Student: The target is the DUF6894 domain-containing protein from an unclassified Rhizobium.
Target sequence: MHGASMPLFFFNLRRQERHEIDHEGIAFDTLEDAREDAVNSLREIVADELRAGRSVDLTAIEIADNRGEIVAVVTIEEAVLKPLSEGAA
Starting binder, a 93-residue minibinder: RRFRELRQEEISQLFAHSRDYMREESPELQRHFLRQVRILLYRSGGEFDLDDLVAGLRRDMERDGIPERDIERVIEAFKRFFDFYVDYVARLQ

Predicted complex (target, then binder):
Amino acid sequence: MHGASMPLFFFNLRRQERHEIDHEGIAFDTLEDAREDAVNSLREIVADELRAGRSVDLTAIEIADNRGEIVAVVTIEEAVLKPLSEGAA
Amino acid sequence: RRFRELRQEEISQLFAHSRDYMREESPELQRHFLRQVRILLYRSGGEFDLDDLVAGLRRDMERDGIPERDIERVIEAFKRFFDFYVDYVARLQ
């Protein structure tokens, strides 16, 4: 009996003019793991949009817990823009 | 292949359906698969490149040290879901 299932985290997408709610969730051992996954997801979505020549209107991924409480926010500034500026020397 | 932007209900249906492709796999492999599904589904629409999505999925799993045979199963599952996704979205036209 592995009674403790991994907690679910919900990745809501924040776009410039709308929010998209995640009703399904993904199980992670910890919030830190969920946050790392969100950073990677956001980077890949942005990269895909740029390769396609589309404008990027995704601004953040909001991570919610089972109660709907926002427990972390990963922004495009943090995940994409800050690393680019730190690499520009 | 240009498709309209998916509605939230459609995204939820596709994401829930995608879980069936990896039901027998470990949580670690499921997380890699589902992350790639999220990347696919949360795009702004327009064209998509399966090869780029597969390359990203493989790169992430290799970084985590996942054995090649497990990587191949996840990629196969993702390609099967991708085929379903393309048919699903095409029917919305």
Both the structures and the binding effects we discuss are computed, and no experiment has tested them. The first round makes four mutations: R to Y at position 19, L to F at position 34, I to L at position 39 and E to Q at position 47. How does it do?

Tutor: Predicted affinity is lower, so the starting design stays the baseline. R19 sits in the binder's helix 1, L34 and I39 in helix 2, and E47 in a loop. Neither the baseline nor the variant gets a docked position the model trusts, so there are no reliable contacts to explain the drop.

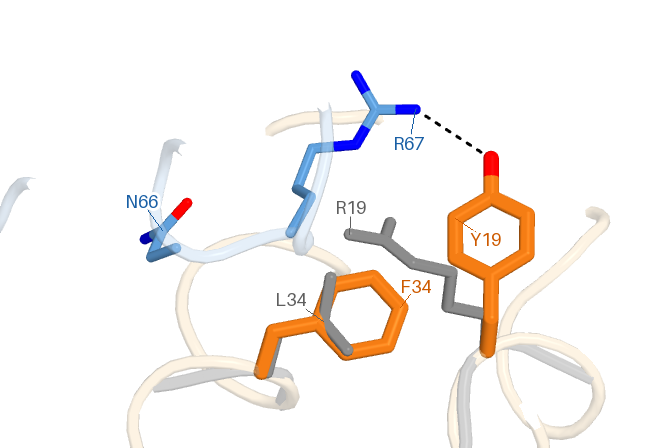
R to Y at position 19 and L to F at position 34, near the target's N66 and R67 (old side chains gray, new ones orange, target residues blue). Dashes in these pictures mark polar contacts in a single prediction; only those that persist from model to model count as bonds in the text.

Student: Next, a single mutation in helix 2: R to E at position 35. What does reversing that charge do?

Tutor: It is predicted to be harmful, and the baseline is unchanged. The model still can't place either version with confidence. The charge flips from positive to negative, but which target residues would feel it can't be said from this round.

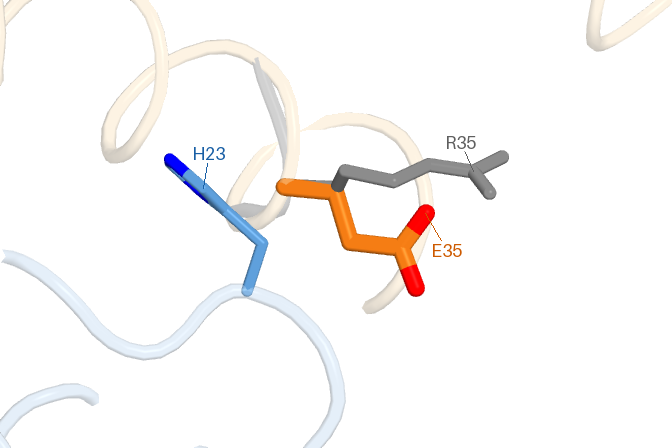
R to E at position 35, with the target's H23.

Student: Now S to K at position 44, in a loop, together with D to F at position 52, in helix 3. Does the pair change anything?

Tutor: Yes, the variant is predicted to bind more tightly and becomes the baseline. It is also the first with a confident pose. K44 forms a salt bridge with the target's D57 and lies against E49, while its backbone hydrogen-bonds to E49 and R54. It also sits near R15, a like charge. F52 packs against the target's D48 and R51. A long, positive side chain plausibly suits the acidic D57, but the two mutations can't be credited separately.

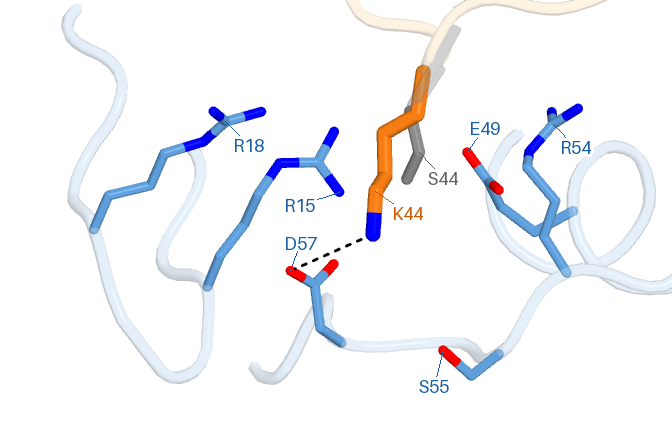
S to K at position 44, among the target's R15, R18, E49, R54, S55 and D57.

Student: From that baseline, I to V at position 39 in helix 2 and F to P at position 48 in a loop. Both look modest. Are they?

Tutor: Not by the model: predicted affinity rises by a large margin, and both mutations are carried forward. V39 touches the same target residues as I39 did, E44 and I45, and position 48 has no lasting contact before or after. Elsewhere, the binder's R59 gains a salt bridge with E44, while K44 loses its backbone bond to R54. Those changes don't clearly account for so large a gain.

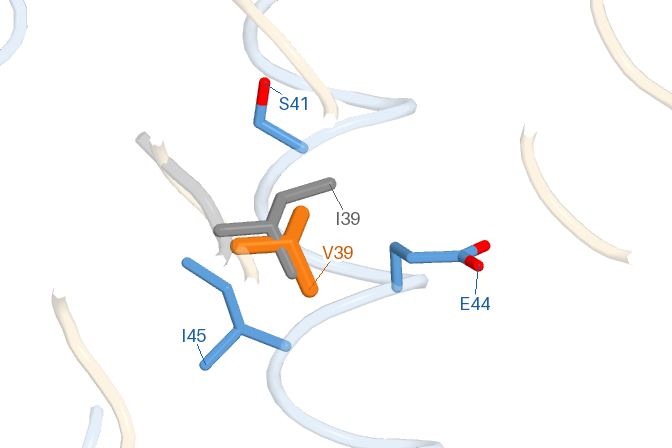
I to V at position 39, beside the target's S41, E44 and I45.

Student: The next round has four: F to R at position 15 in helix 1, K to Y at position 44, and R to Y at position 59 and R to N at position 63, both in helix 3. What happens?

Tutor: The variant is far less likely to bind, by the model, so the baseline holds. R15 does pick up a salt bridge with the target's D22 and a hydrogen bond to the backbone of G25, though it gives up F15's packing on I26. Y44 loses K44's salt bridge with D57, Y59 loses R59's with E44, and N63 loses a slight touch on N40. Losing two positive charges that face acidic residues may outweigh the one gained, but the round can't separate the four.

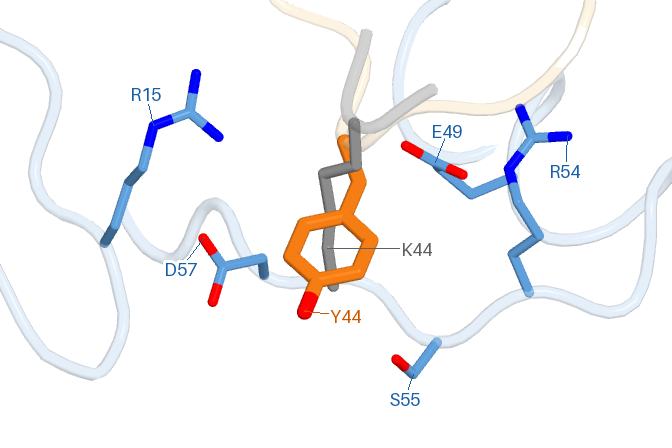
K to Y at position 44, near the target's R15, E49, R54, S55 and D57.

Student: F to R at position 15 comes back, now with I to R at position 11 and S to D at position 12, also in helix 1, plus Y to H at position 42 in helix 2. And this time?

Tutor: Predicted affinity is higher, and all four mutations join the baseline. R11, where isoleucine had no steady partner, now packs on the target's E20. D12 hydrogen-bonds to H23, which S12 only grazed. R15 again pairs with D22, trading away I26. H42 keeps Y42's contacts with L13 and E20 and its backbone bond to R15, and adds a hydrogen bond to E20. Charged and polar side chains probably suit this polar patch, though no single mutation earns the credit.

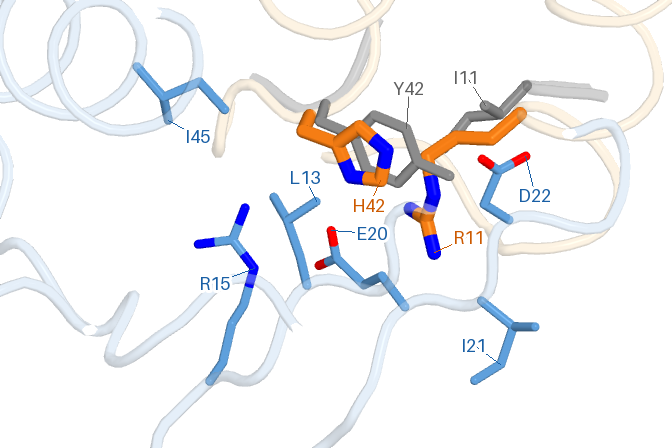
Y to H at position 42 and I to R at position 11, around the target's L13, R15, E20, I21, D22 and I45.

Student: What if the binder turns greasier at some of those places: R to L at position 15, H to Y at position 42, F to L at position 52 and L to T at position 53 in helix 3?

Tutor: This set is predicted to bind more weakly, so the baseline stays. L15 still packs on the target's E24 but can't pair with D22. Y42 swaps its contacts with E20 for packing on I45. L52 keeps R51 but drops A47 and D48, and T53 loses a faint contact with E44. R11 does gain a salt bridge with E20, which evidently isn't enough. The lost charge at position 15 is a plausible contributor, no more than that.

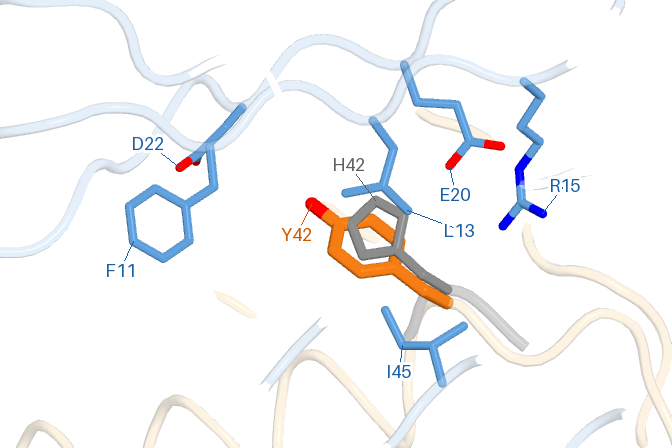
H to Y at position 42, near the target's F11, L13, R15, E20, D22 and I45.

Student: Then let's isolate position 15: R to M, alone.

Tutor: Predicted affinity falls, and R15 remains in the baseline. M15 still packs on the target's E24, but the salt bridge with D22 is gone. Here only one residue changes, so the result can be pinned on it: methionine is long enough to reach E24 but has no charge to offer D22, which likely explains the loss. A new salt bridge between R11 and E20 doesn't make up for it.

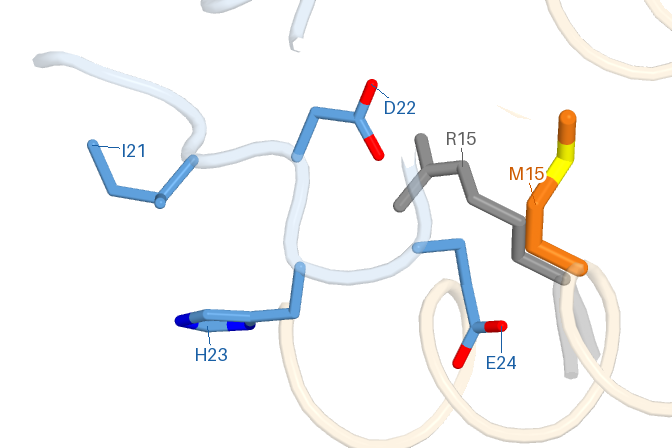
R to M at position 15, beside the target's I21, D22, H23 and E24.

Student: Now the very first residue, in a loop: R to M at position 1. Does it matter?

Tutor: It is predicted to be helpful, and M1 enters the baseline. Yet neither R1 nor M1 has a steady contact with the target, so the interface offers no explanation.

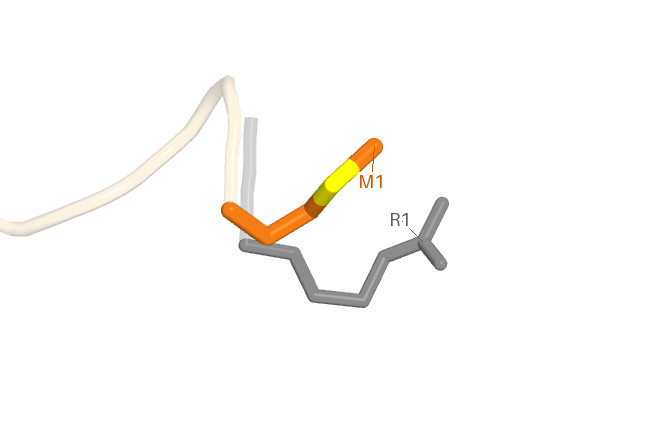
R to M at position 1, with no target residue close enough to be drawn.

Student: Next, Q to A at position 36 in helix 2 and R to Q at position 43 in a loop. Can the binder spare those side chains?

Tutor: Apparently not: the pair is predicted to be strongly harmful, and the baseline keeps both originals. Q36 hydrogen-bonds to the target's E44, and A36 touches nothing steadily. R43 has a salt bridge with D48, despite the like charge of R54 nearby, whereas Q43 makes only slight contacts. Each mutation removes a polar link to an acidic residue, which fits the drop, but their shares are unknown.

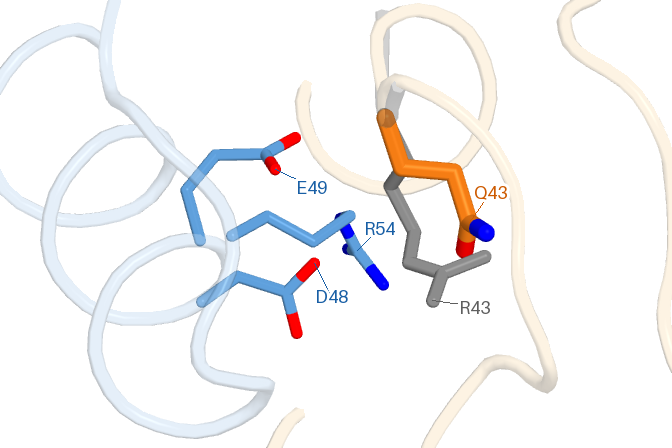
R to Q at position 43, near the target's D48, E49 and R54.

Student: Four more: E to Y at position 5 in a loop, R to F at position 31 in helix 2, K to H at position 44 and G to Q at position 45, the last two in a loop. How does the model see them?

Tutor: It sees a far weaker binder, and it no longer trusts the docked position. The baseline stands. There, E5 pairs with the target's R18, R31 packs on I26 and F28 and bonds to the backbone of A27, K44 bonds to S55, and G45's backbone bonds to R54. With no reliable pose for the variant, we can't say which of these is lost first.

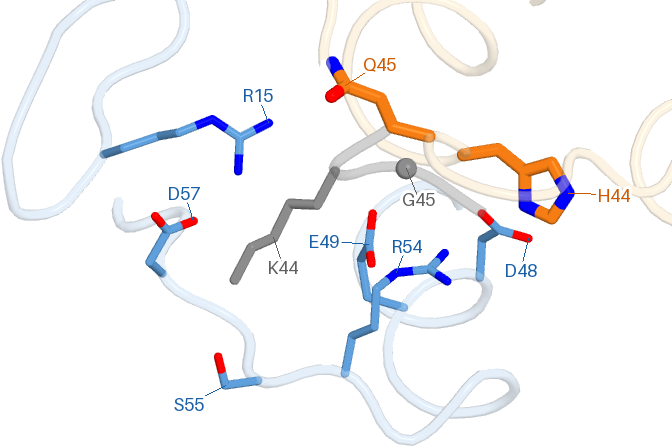
K to H at position 44 and G to Q at position 45, near the target's R15, D48, E49, R54, S55 and D57.

Student: A small one: F to Y at position 52, which adds a hydroxyl. Better or worse?

Tutor: Neither, really. It is predicted to be harmless, and the baseline keeps F52. Y52 still packs on the target's R51 but loses A47 and D48. Since both side chains are aromatic and both hold R51, that shared contact may be what counts here.

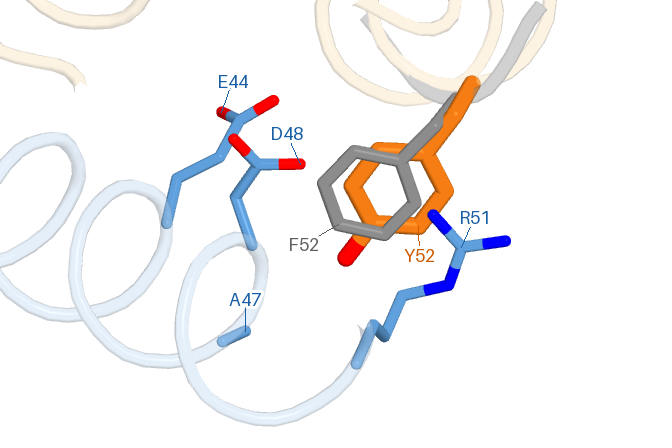
F to Y at position 52, beside the target's E44, A47, D48 and R51.

Student: Position 5 again, by itself: E to N. Does losing the charge hurt?

Tutor: Predicted affinity stays about the same, so the baseline is kept. E5's salt bridge with the target's R18 becomes a hydrogen bond from N5 to the same residue. E5 also sits near E20, a like charge that N5 avoids, so the loss and the relief may roughly cancel.

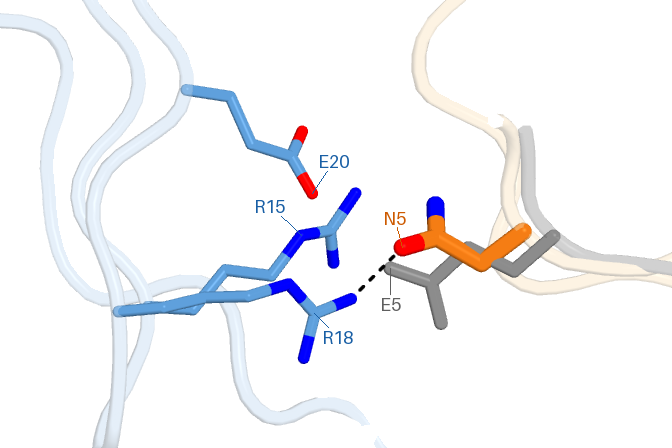
E to N at position 5, near the target's R15, R18 and E20.

Student: And V to D at position 39 in helix 2, also alone?

Tutor: The mutant is far less likely to bind, by the model, and V39 stays. Valine packs on the target's S41, E44 and I45. D39 gains a hydrogen bond to S41 and still touches I45, but loses E44. A negative charge is a poor match for greasy I45 and acidic E44, which probably explains the damage.

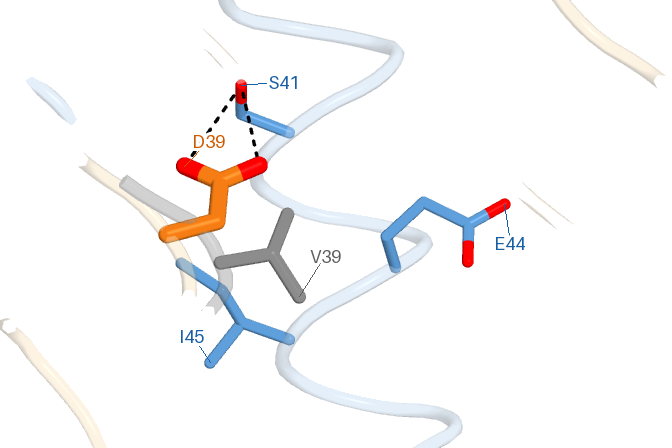
V to D at position 39, beside the target's S41, E44 and I45.

Student: Next come E to L at position 25 in a loop, F to Y at position 33 and H to L at position 42 in helix 2, and F to R at position 52. What is the verdict?

Tutor: Predicted affinity drops sharply, leaving the baseline as it was. Positions 25 and 33 have no steady contact with the target in either version. L42 keeps L13 and gains I45 but loses everything H42 shares with E20, as well as the backbone bond to R15. R52 still packs on R51, now with two positive charges side by side. That repulsion is a likely cost, though the four mutations can't be untangled.

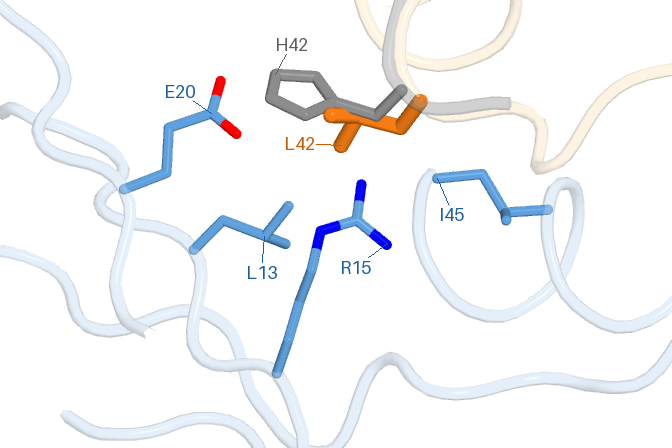
H to L at position 42, near the target's L13, R15, E20 and I45.

Student: Now R to Y at position 15, L to I at position 34, V to I at position 39 and K to I at position 44. Does this set hold up?

Tutor: No, it is predicted to bind much more weakly, and the baseline remains. Y15 loses the target's D22, keeping only E24. I34 packs on I26 just as L34 does. I39 keeps E44 and I45 but not S41. I44 retains E49 but loses D57 and S55. Two positive side chains disappear from a partly acidic surface, a reasonable suspect in a mixed set.

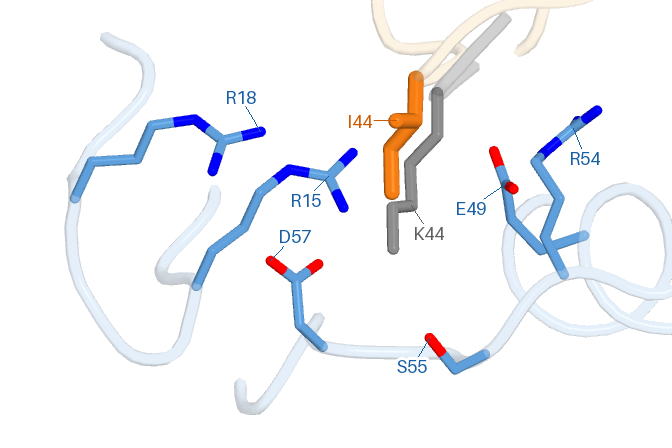
K to I at position 44, near the target's R15, R18, E49, R54, S55 and D57.

Student: Some close relatives next: E to D at position 5, Q to T at position 8 and D to N at position 12, both in helix 1, and H to K at position 42. Are they tolerated?

Tutor: Not together. The set is predicted to be severely harmful, and the model loses confidence in the pose, so the baseline holds. In it, E5 pairs with the target's R18, Q8 packs on I21 and bonds to its backbone, D12 bonds to H23, and H42 bonds to E20. Shorter side chains at positions 5 and 8 may reach less well, but without a trusted pose that is only a guess.

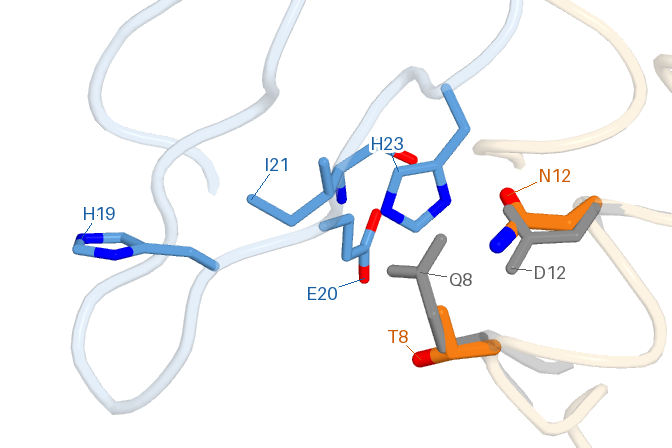
Q to T at position 8 and D to N at position 12, near the target's H19, E20, I21 and H23.

Student: And D to W at position 49 in a loop, with D to N at position 60 in helix 3?

Tutor: Predicted affinity is lower, and neither mutation is kept. D49 has a salt bridge with the target's R51; W49 packs on R51 without it. N60 removes a like charge near E44, which might have been expected to help. The lost salt bridge at position 49 is the likelier culprit, but the pair isn't separated.

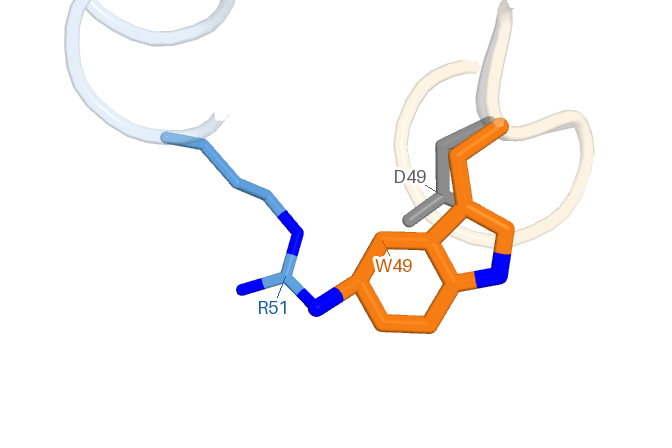
D to W at position 49, beside the target's R51.

Student: So which design comes out best, and what does it carry?

Tutor: The baseline set by R to M at position 1. It has nine mutations: M1, R11, D12, R15, V39, H42, K44, P48 and F52. It is predicted to bind far more tightly than the starting design, with a confident pose.
Best design: MRFRELRQEERDQLRAHSRDYMREESPELQRHFLRQVRVLLHRKGGEPDLDFLVAGLRRDMERDGIPERDIERVIEAFKRFFDFYVDYVARLQ

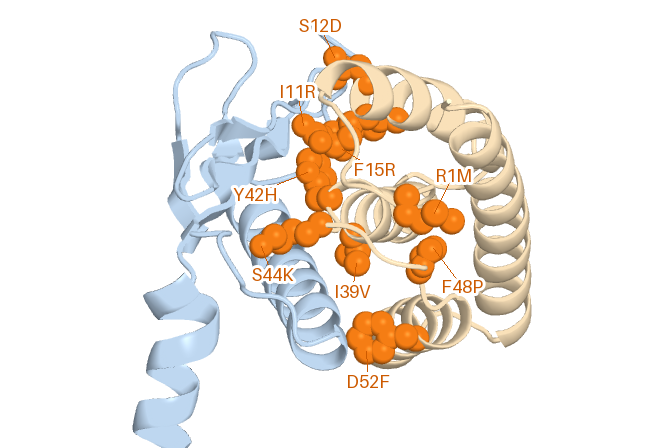
The whole complex, with the target pale blue, the binder pale orange and the side chains that differ from the start as orange spheres.

Student: What does this target want from a binder, then?

Tutor: The predictions favor matching its charges one by one.

In helix 1, they favor arginine at position 15, facing the target's D22 and E24; methionine alone is worse, and leucine and tyrosine appear only in losing sets. Q8, R11 and D12 add contacts with I21, E20 and H23.

In helix 2, position 39 wants a small greasy side chain against I45, and aspartate there is clearly disfavored. Valine over isoleucine is suggested, but never tested alone. R31 and L34 cover I26, while R35 and R38 pair with D37. Reversing the charge at position 35 is predicted to hurt. Q36 reaches E44, and histidine at position 42 reaches E20, though its value is seen only in mixed sets.

In the loop after helix 2, R43 faces D48, and K44 lies by E49, S55 and D57. Replacing either goes badly, always alongside other mutations. D49 answers R51.

In helix 3, position 52 accepts phenylalanine or tyrosine against R51; leucine and arginine sit in losing sets. Position 5, near the binder's start, tolerates asparagine as well as glutamate.

What to avoid, then, is stripping positive charge that faces the target's acidic residues, or putting a negative charge at position 39. And some gains, like M1, have no visible cause at the interface, so contacts alone don't tell the whole story.